# Mutating a minibinder against a RelE/ParE family toxin

Target, a type II toxin-antitoxin system RelE/ParE family toxin from Mycobacteriales: MKEVDFIGKALDDLRDFPDEARQQAGYQIDLLQRGGRPVGAKPMGTVGQGCQELVIDANDGWFRVFYVTKIGDTIVVLHAFQKKTNQTSQKDIKIGQARYKIALETLGSGQ

Starting binder, 80 residues: DELYYYIMIKLKEISSEKLEEIVEKLKKDPEISKLIKKESGFLIFPSSESPTGYVFLKIKEGENPKEVRKKAKEKIKELQ

Folding the sequences together gives this model.
Amino acid sequence: MKEVDFIGKALDDLRDFPDEARQQAGYQIDLLQRGGRPVGAKPMGTVGQGCQELVIDANDGWFRVFYVTKIGDTIVVLHAFQKKTNQTSQKDIKIGQARYKIALETLGSGQ
Amino acid sequence: DELYYYIMIKLKEISSEKLEEIVEKLKKDPEISKLIKKESGFLIFPSSESPTGYVFLKIKEGENPKEVRKKAKEKIKELQ
Repeated sequence: MKEVDFIGKALDDLRDFPDEARQQAGYQIDLLQRGGRPVGAKPMGTVGQGCQELVIDANDGWFRVFYVTKIGDTIVVLHAFQKKTNQTSQKDIKIGQARYKIALETLGSGQ
Repeated sequence: DELYYYIMIKLKEISSEKLEEIVEKLKKDPEISKLIKKESGFLIFPSSESPTGYVFLKIKEGENPKEVRKKAKEKIKELQ
């Protein structure tokens, strides 16, 4: 079972999701920890190599969680946010990219 | 908000009252309290098994998430 690390405000933002979206996110993260494949997860290579996004469409809107599993030995959650349109905003991409770089520098240094 | 991590520790079949107790004891533990921030807490998520609780620890800047997780897990075993 893989452990999970959250960078910066990613956990705080996930905790602020409306109840349905937060519960769906938790369920999908639990699947990731057990080596499963989240339903509908999509590649997000624009954020960084091996980055994926959880797709959470709830009654209160469209939510996404950027994560990566190839940095170190944990699942690293980079960013959790609500989409305002069918396209991921450049703001959210840039947040993901910045946190991906931090994760590489701080968690990806192998021994 | 780019200088800190939360580590998440999964605990199976646990009540919210026990999770809160565990988090409070970790915050007061002489070894663990030096490694984590006061914003550390807990959550309960639905799971495909039974109710699953999560302790999340906001680690202090400069601390290694892997080492903090190891120490926290050992302490939690003692508290259960």

The binder's first strand pairs with the target strand running from Val4 to Ile7. The site extends over neighboring helices, which present Leu11, Arg15, Asp30, Arg99 and Leu107, and over loop residues including Glu3 and Gly8.

All structures and effects on binding here are model predictions, not measurements. Every mutation is in the binder, and each variant is compared with the template, the best design so far.

## Variant 1

Binder Phe56 rests on target Leu11, and binder Lys73 forms a salt bridge with target Glu3. What do p.Phe56Met and p.Lys73Arg do together?

They are computed to be unfavorable, and the binder has no reliable placement. Both substitutions look conservative, but either could disturb the fit.

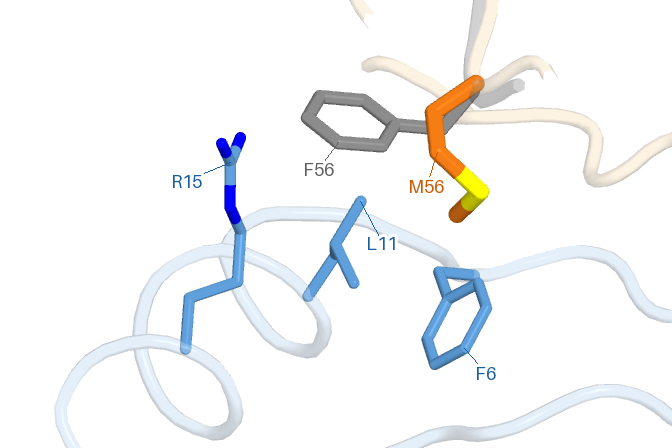
p.Phe56Met near target Phe6, Leu11 and Arg15, with the old side chain gray, the new one orange and target residues blue. Throughout, dashed lines are the polar contacts of just the one model drawn; the text follows the consensus of the predictions, so the two can differ.

## Variant 2

Binder Phe42 grazes target Arg15, while Pro65 lies against target Leu107. How do p.Phe42Gln and p.Pro65Tyr fare?

The pair brings a predicted loss, with no dependable pose. Tyrosine may be too bulky for proline's place, though removing Phe42 could also matter.

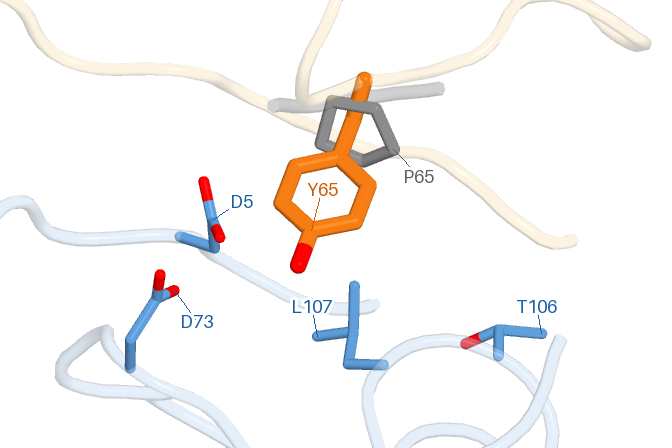
p.Pro65Tyr with target Asp5, Asp73, Thr106 and Leu107.

## Variant 3

Binder Glu49, in a loop, only brushes target Arg34. Does shortening it with p.Glu49Asp matter?

The change is computed to be neutral. Asp49 has no lasting target contact, and binder Tyr5 stops packing against target Thr106. Position 49 probably contributes little.

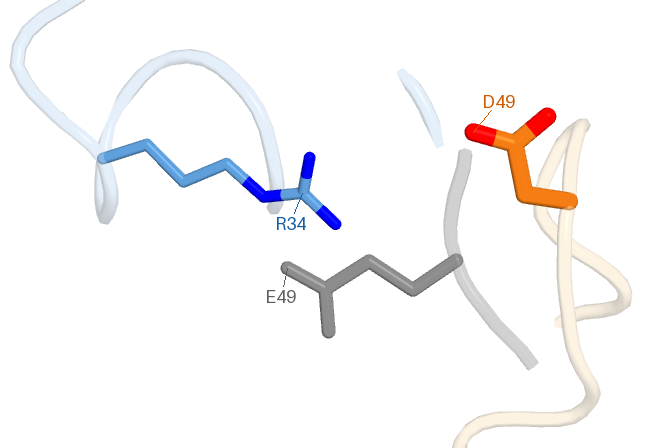
p.Glu49Asp beside target Arg34.

## Variant 4

Binder Lys10 touches target Met1 and pairs with Asp30, close to the like-charged Arg34. Binder Phe45 covers target Gly26, and Ser48 hydrogen-bonds to target Arg34. What follows from p.Lys10Glu, p.Phe45Tyr and p.Ser48Tyr?

A loss is predicted, and the binding mode becomes uncertain. Glu10 might repel target Asp30, or the tyrosines might crowd the interface.

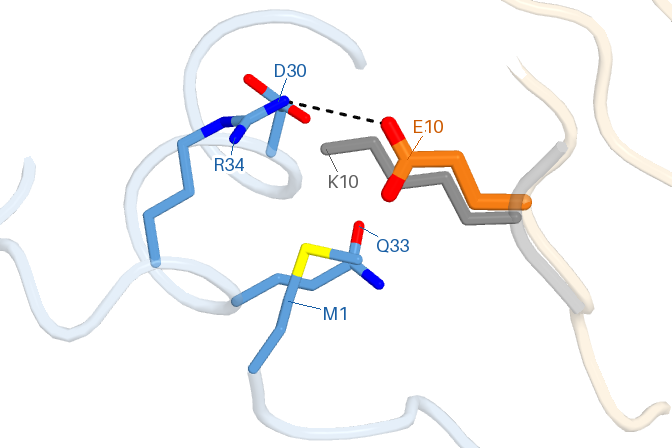
p.Lys10Glu with target Met1, Asp30, Gln33 and Arg34.

## Variant 5

Binder Met8 makes a backbone hydrogen bond with target Val4 and packs against Val4 and Phe6. Binder Thr52 has no steady contact. What about p.Met8Leu with p.Thr52Leu?

The predicted gain is large, and this becomes the template. Leu8 keeps the backbone bond and the Phe6 contact, while Leu52 reaches target Asp30. Binder Tyr54 shifts its hydrogen bond from target Asp30 to Gln33, and Tyr6 leaves target Phe6. Either leucine may improve the nonpolar fit.

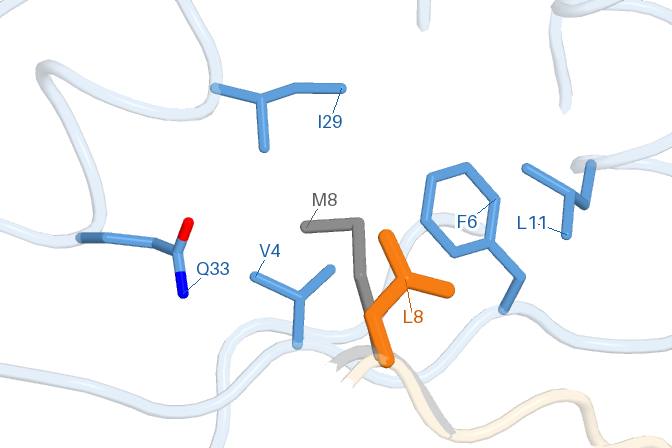
p.Met8Leu among target Val4, Phe6, Leu11, Ile29 and Gln33.

## Variant 6

Binder Glu2 makes no consistent contact with the target. What does p.Glu2Asp change?

It is computed to be favorable and joins the template. Asp2 packs against target Gly8 and Arg99 and forms a salt bridge with the arginine. The charge is unchanged, so the shorter side chain probably positions it better.

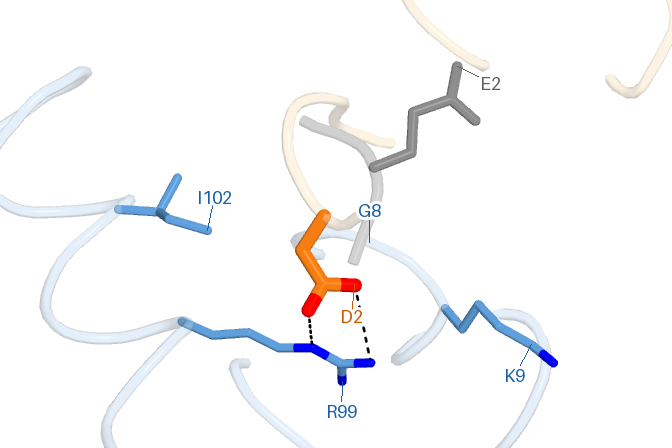
p.Glu2Asp near target Gly8, Lys9, Arg99 and Ile102.

## Variant 7

Binder Tyr6 pairs its backbone with target Phe6, packs on Leu11 and Asp12, and hydrogen-bonds to Asp12. Binder Ile7 skims target Val4 and Asp5. What is the effect of p.Tyr6Thr and p.Ile7Val?

Predicted binding is essentially unchanged, so the template stays. Thr6 retains the backbone pairing and Leu11 contact, and Val7 remains peripheral. New contacts, including a salt bridge from binder Lys58 to target Asp12, may offset Thr6's separation from that aspartate.

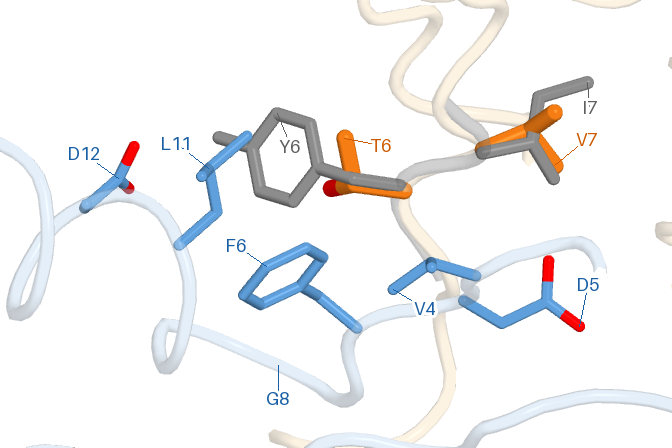
p.Tyr6Thr and p.Ile7Val with target Val4, Asp5, Phe6, Leu11 and Asp12.

## Variant 8

Binder Tyr4 lies on target Gly8, bonded backbone to backbone. Binder Arg69 forms salt bridges with target Glu3 and Asp5 and hydrogen-bonds to the Val4 backbone. How do p.Tyr4Glu and p.Arg69Ala perform?

They are computed to be strongly unfavorable, leaving no trustworthy pose. Alanine cannot replace arginine's polar network, but the acid at position 4 may share the blame.

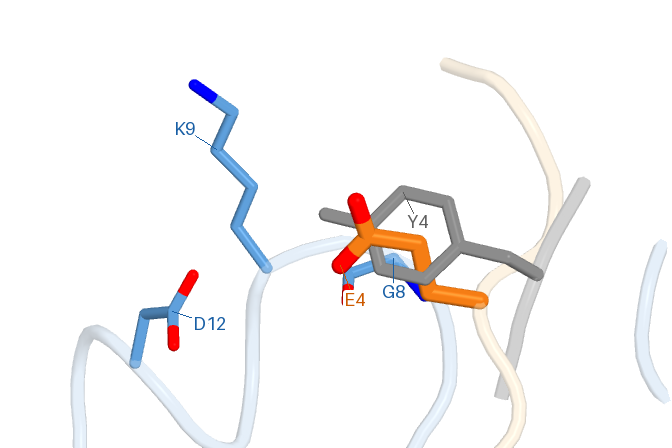
p.Tyr4Glu near target Gly8, Lys9 and Asp12.

## Variant 9

Binder Tyr4 contacts target Gly8, Tyr6 meets target Phe6, Leu11 and Asp12, and Arg69 bridges target Glu3 and Asp5. What happens with p.Tyr4Leu, p.Tyr6Lys and p.Arg69Glu?

A large loss is predicted, and the model cannot settle on a complex. Placing Glu69 beside two target acids is a plausible cause, although it is not tested alone.

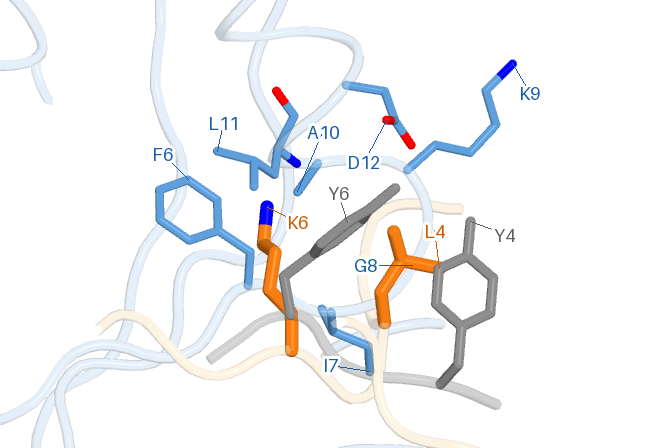
p.Tyr6Lys and p.Tyr4Leu, overlaid on the template's pose, with target Phe6, Gly8, Lys9, Leu11 and Asp12.

## Variant 10

Binder Pro46 lightly touches target Gln23, Leu52 packs against target Asp30, and Phe56 against target Leu11 and Arg15. Where do p.Pro46Lys, p.Leu52Ala and p.Phe56Leu lead?

They lead to a large predicted loss. Lys46 and Ala52 make no steady contacts, and Leu56 touches target Phe6 and Leu11 but no longer Arg15. Binder Phe45 also loses target Leu14. Thinner packing across the binder's sheet may be responsible.

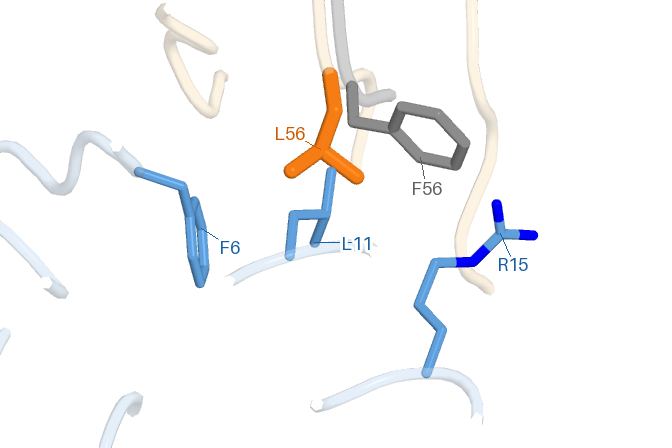
p.Phe56Leu with target Phe6, Leu11 and Arg15.

## Variant 11

Binder Leu43 sits against target Arg15, and Pro65 against target Leu107. What comes of p.Leu43His and p.Pro65Val?

The combination is computed to be highly unfavorable. Val65 still meets Leu107, but His43 only grazes target Arg15 and Arg22. Binder Arg69 loses its salt bridge to target Glu3 and its bond to the Val4 backbone, suggesting that the disturbance spreads beyond the mutated sites.

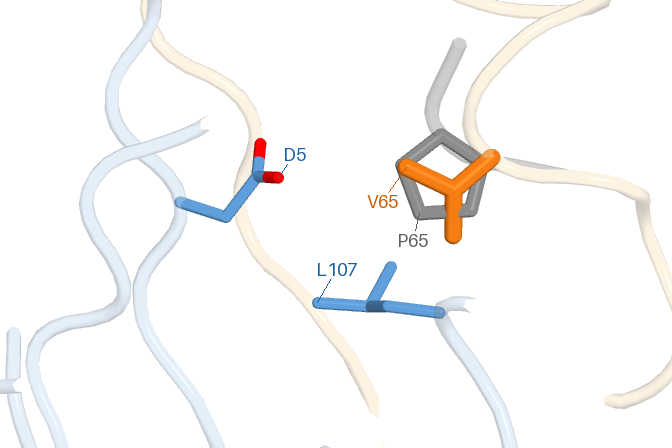
p.Pro65Val beside target Asp5 and Leu107.

## Variant 12

In the template, binder Asp1 has no steady contact and Leu3 packs on target Ile102. Binder Tyr5 touches target Ile7 and Leu107 and hydrogen-bonds to Thr106. How do p.Asp1Ser, p.Leu3Thr and p.Tyr5Ile compare?

They give a predicted gain, and all three are carried forward. Ser1 stays free, Thr3 hardly reaches Ile102, and Ile5 packs against Ile7, Thr106 and Leu107. Binder Asp2 adds a hydrogen bond to the target Lys9 backbone. Isoleucine favors strands and may suit this largely nonpolar patch, though its contribution is not isolated.

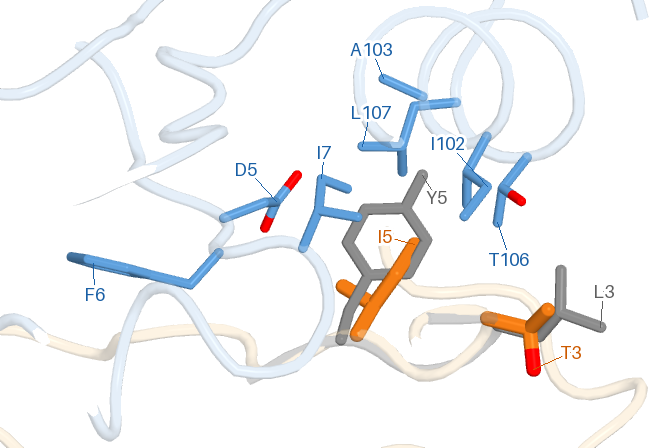
p.Tyr5Ile and p.Leu3Thr with target Ile7, Ile102, Thr106 and Leu107.

## Variant 13

Binder Asp2 engages target Gly8, Lys9 and Arg99, while Tyr4 rests on Gly8. What results from p.Asp2Gln and p.Tyr4Gln?

The variant is computed to be unfavorable. Gln4 preserves the Gly8 contacts, but Gln2 disengages, and binder Ile5 loses target Ile7 and Leu107. The missing salt bridge to Arg99 is a likely contributor.

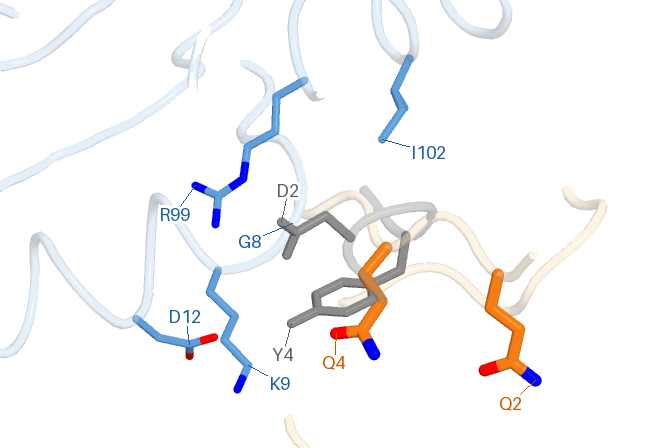
p.Tyr4Gln and p.Asp2Gln near target Gly8, Lys9 and Arg99.

## Variant 14

Binder Tyr4 packs on target Gly8, and Leu8 on target Phe6 and Leu11, each also making a backbone bond. What do p.Tyr4Glu and p.Leu8Met produce?

The result is a large predicted loss. Both backbone bonds survive, but Glu4 stops packing on Gly8, and Met8 trades Leu11 for target Val4. Binder Asp2 also loses target Gly8 and Lys9. Strand pairing alone appears insufficient, though the two mutations cannot be separated.

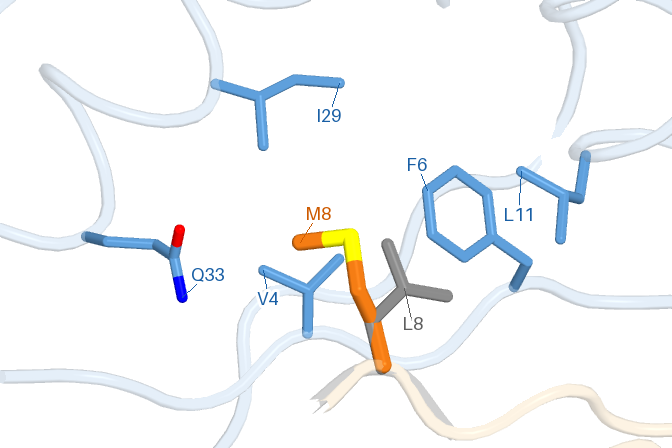
p.Leu8Met among target Val4, Phe6, Leu11, Ile29 and Gln33.

## Variant 15

Binder Lys10 touches target Met1 and pairs with Asp30, while Lys73 pairs with target Glu3. What is the outcome of p.Lys10Met and p.Lys73Arg?

A loss is predicted. Met10 keeps only the Met1 contact, Arg73 maintains the Glu3 salt bridge, and binder Leu8 loses target Leu11. The missing Asp30 bridge may matter, but Arg73 also appears in the unfavorable variant 1.

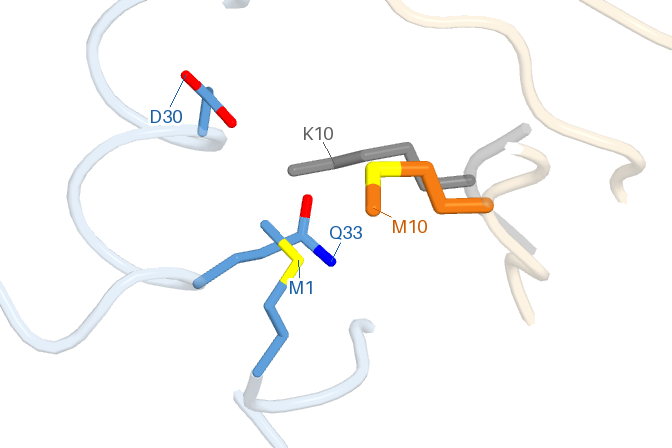
p.Lys10Met with target Met1, Asp30 and Gln33.

## Variant 16

Binder Tyr4 covers target Gly8, and Lys10 contacts target Met1 and Asp30. How does the design respond to p.Tyr4Phe and p.Lys10Tyr?

The pair is computed to be neutral and is not kept. Phe4 retains Gly8 and adds target Lys9, while Tyr10 touches Met1 without a salt bridge. Binder Tyr6 regains target Phe6. Neither the Tyr4 hydroxyl nor the Lys10 charge seems essential, although added packing may compensate.

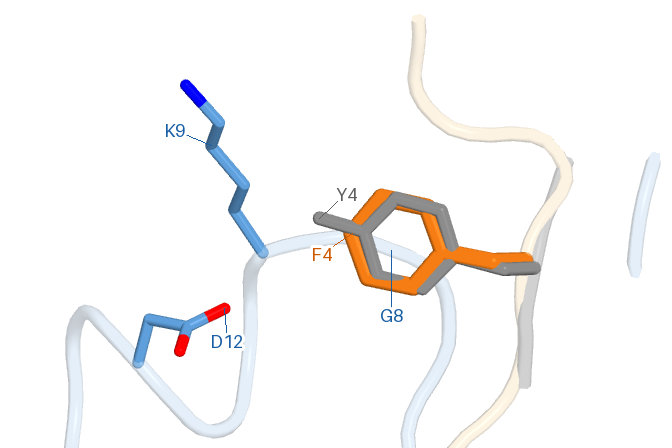
p.Tyr4Phe near target Gly8, Lys9 and Asp12.

## Variant 17

Binder Leu8 bonds to the target Val4 backbone and packs against Phe6 and Leu11. What does its isomer do in p.Leu8Ile?

Isoleucine is computed to be unfavorable. It keeps the backbone bond and Phe6 but, like methionine, touches Val4 instead of Leu11. Leucine's branching, farther from the backbone, probably fits this hydrophobic patch better.

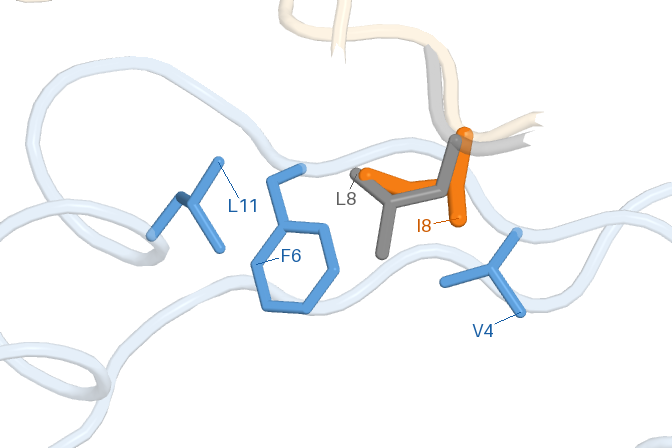
p.Leu8Ile with target Val4, Phe6 and Leu11.

## Variant 18

Binder Lys73, on the third helix, forms a salt bridge with target Glu3. How much does p.Lys73Ser change?

This single mutation causes a large predicted loss, and the pose becomes unreliable. Serine is short and uncharged, so the result suggests that the bridge helps anchor the helix.

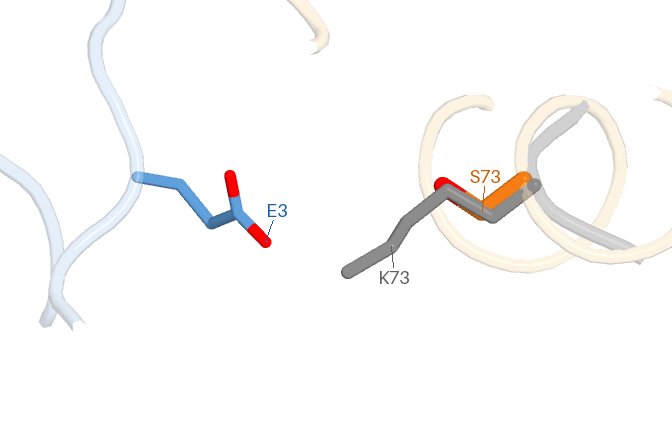
p.Lys73Ser, overlaid on the template's pose, beside target Glu3.

## Variant 19

Binder Tyr6 pairs its backbone with target Phe6 and packs against Leu11. What does p.Tyr6Asn do?

Predicted binding stays about level, and the template is retained. Asn6 preserves both interactions, with minor packing shifts elsewhere. As with threonine, the backbone seems to matter more here than the ring.

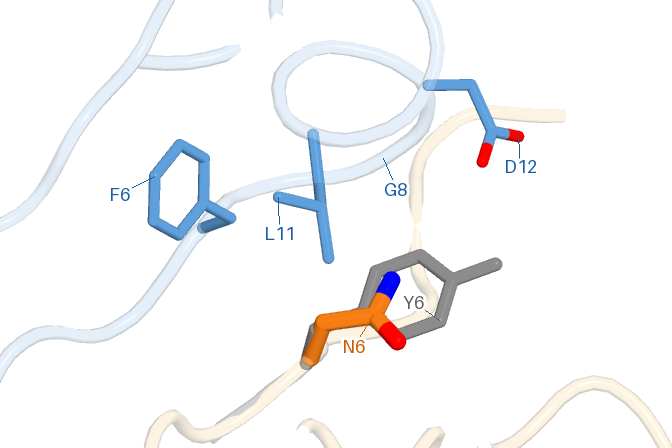
p.Tyr6Asn with target Phe6, Gly8, Leu11 and Asp12.

## The resulting design

The best design is variant 12, carrying p.Asp1Ser, p.Glu2Asp, p.Leu3Thr, p.Tyr5Ile, p.Met8Leu and p.Thr52Leu. It shows a large predicted gain over the start, with a confidently modelled interface.

Its sequence: SDTYIYILIKLKEISSEKLEEIVEKLKKDPEISKLIKKESGFLIFPSSESPLGYVFLKIKEGENPKEVRKKAKEKIKELQ

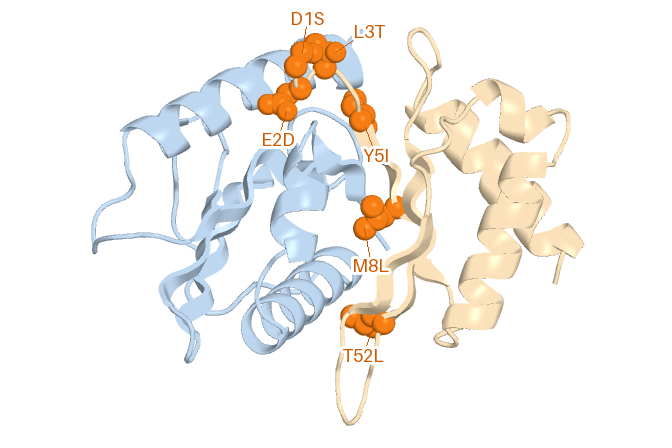
The whole final complex, with the target pale blue, the binder pale orange and side chains that differ from the start as orange spheres.

## What this target wants

The predictions favor a binder strand that pairs through positions 4, 6 and 8 with target Gly8, Phe6 and Val4. Leucine is preferred at 8, against target Phe6 and Leu11. Position 4 accommodates either tyrosine or phenylalanine, while 6 tolerates smaller polar residues.

They also favor complementary charges: binder Asp2 facing target Arg99, Lys73 facing target Glu3, and Arg69 between target Glu3 and Asp5. Single mutations support the first two, while the evidence for Arg69 comes from combinations.

The best model adds nonpolar packing from binder Ile5 and Pro65 around target Leu107, Leu43 and Phe56 around target Arg15, Phe45 on target Leu14, Arg22 and Gly26, and Leu52 on target Asp30. None of these is tested alone.

The predictions argue most directly against isoleucine at 8, serine at 73 and glutamate in place of Asp2. Less certainly, they discourage glutamate at 4 or 10, arginine at 73, and replacing Leu43, Phe56, Pro65 or Arg69.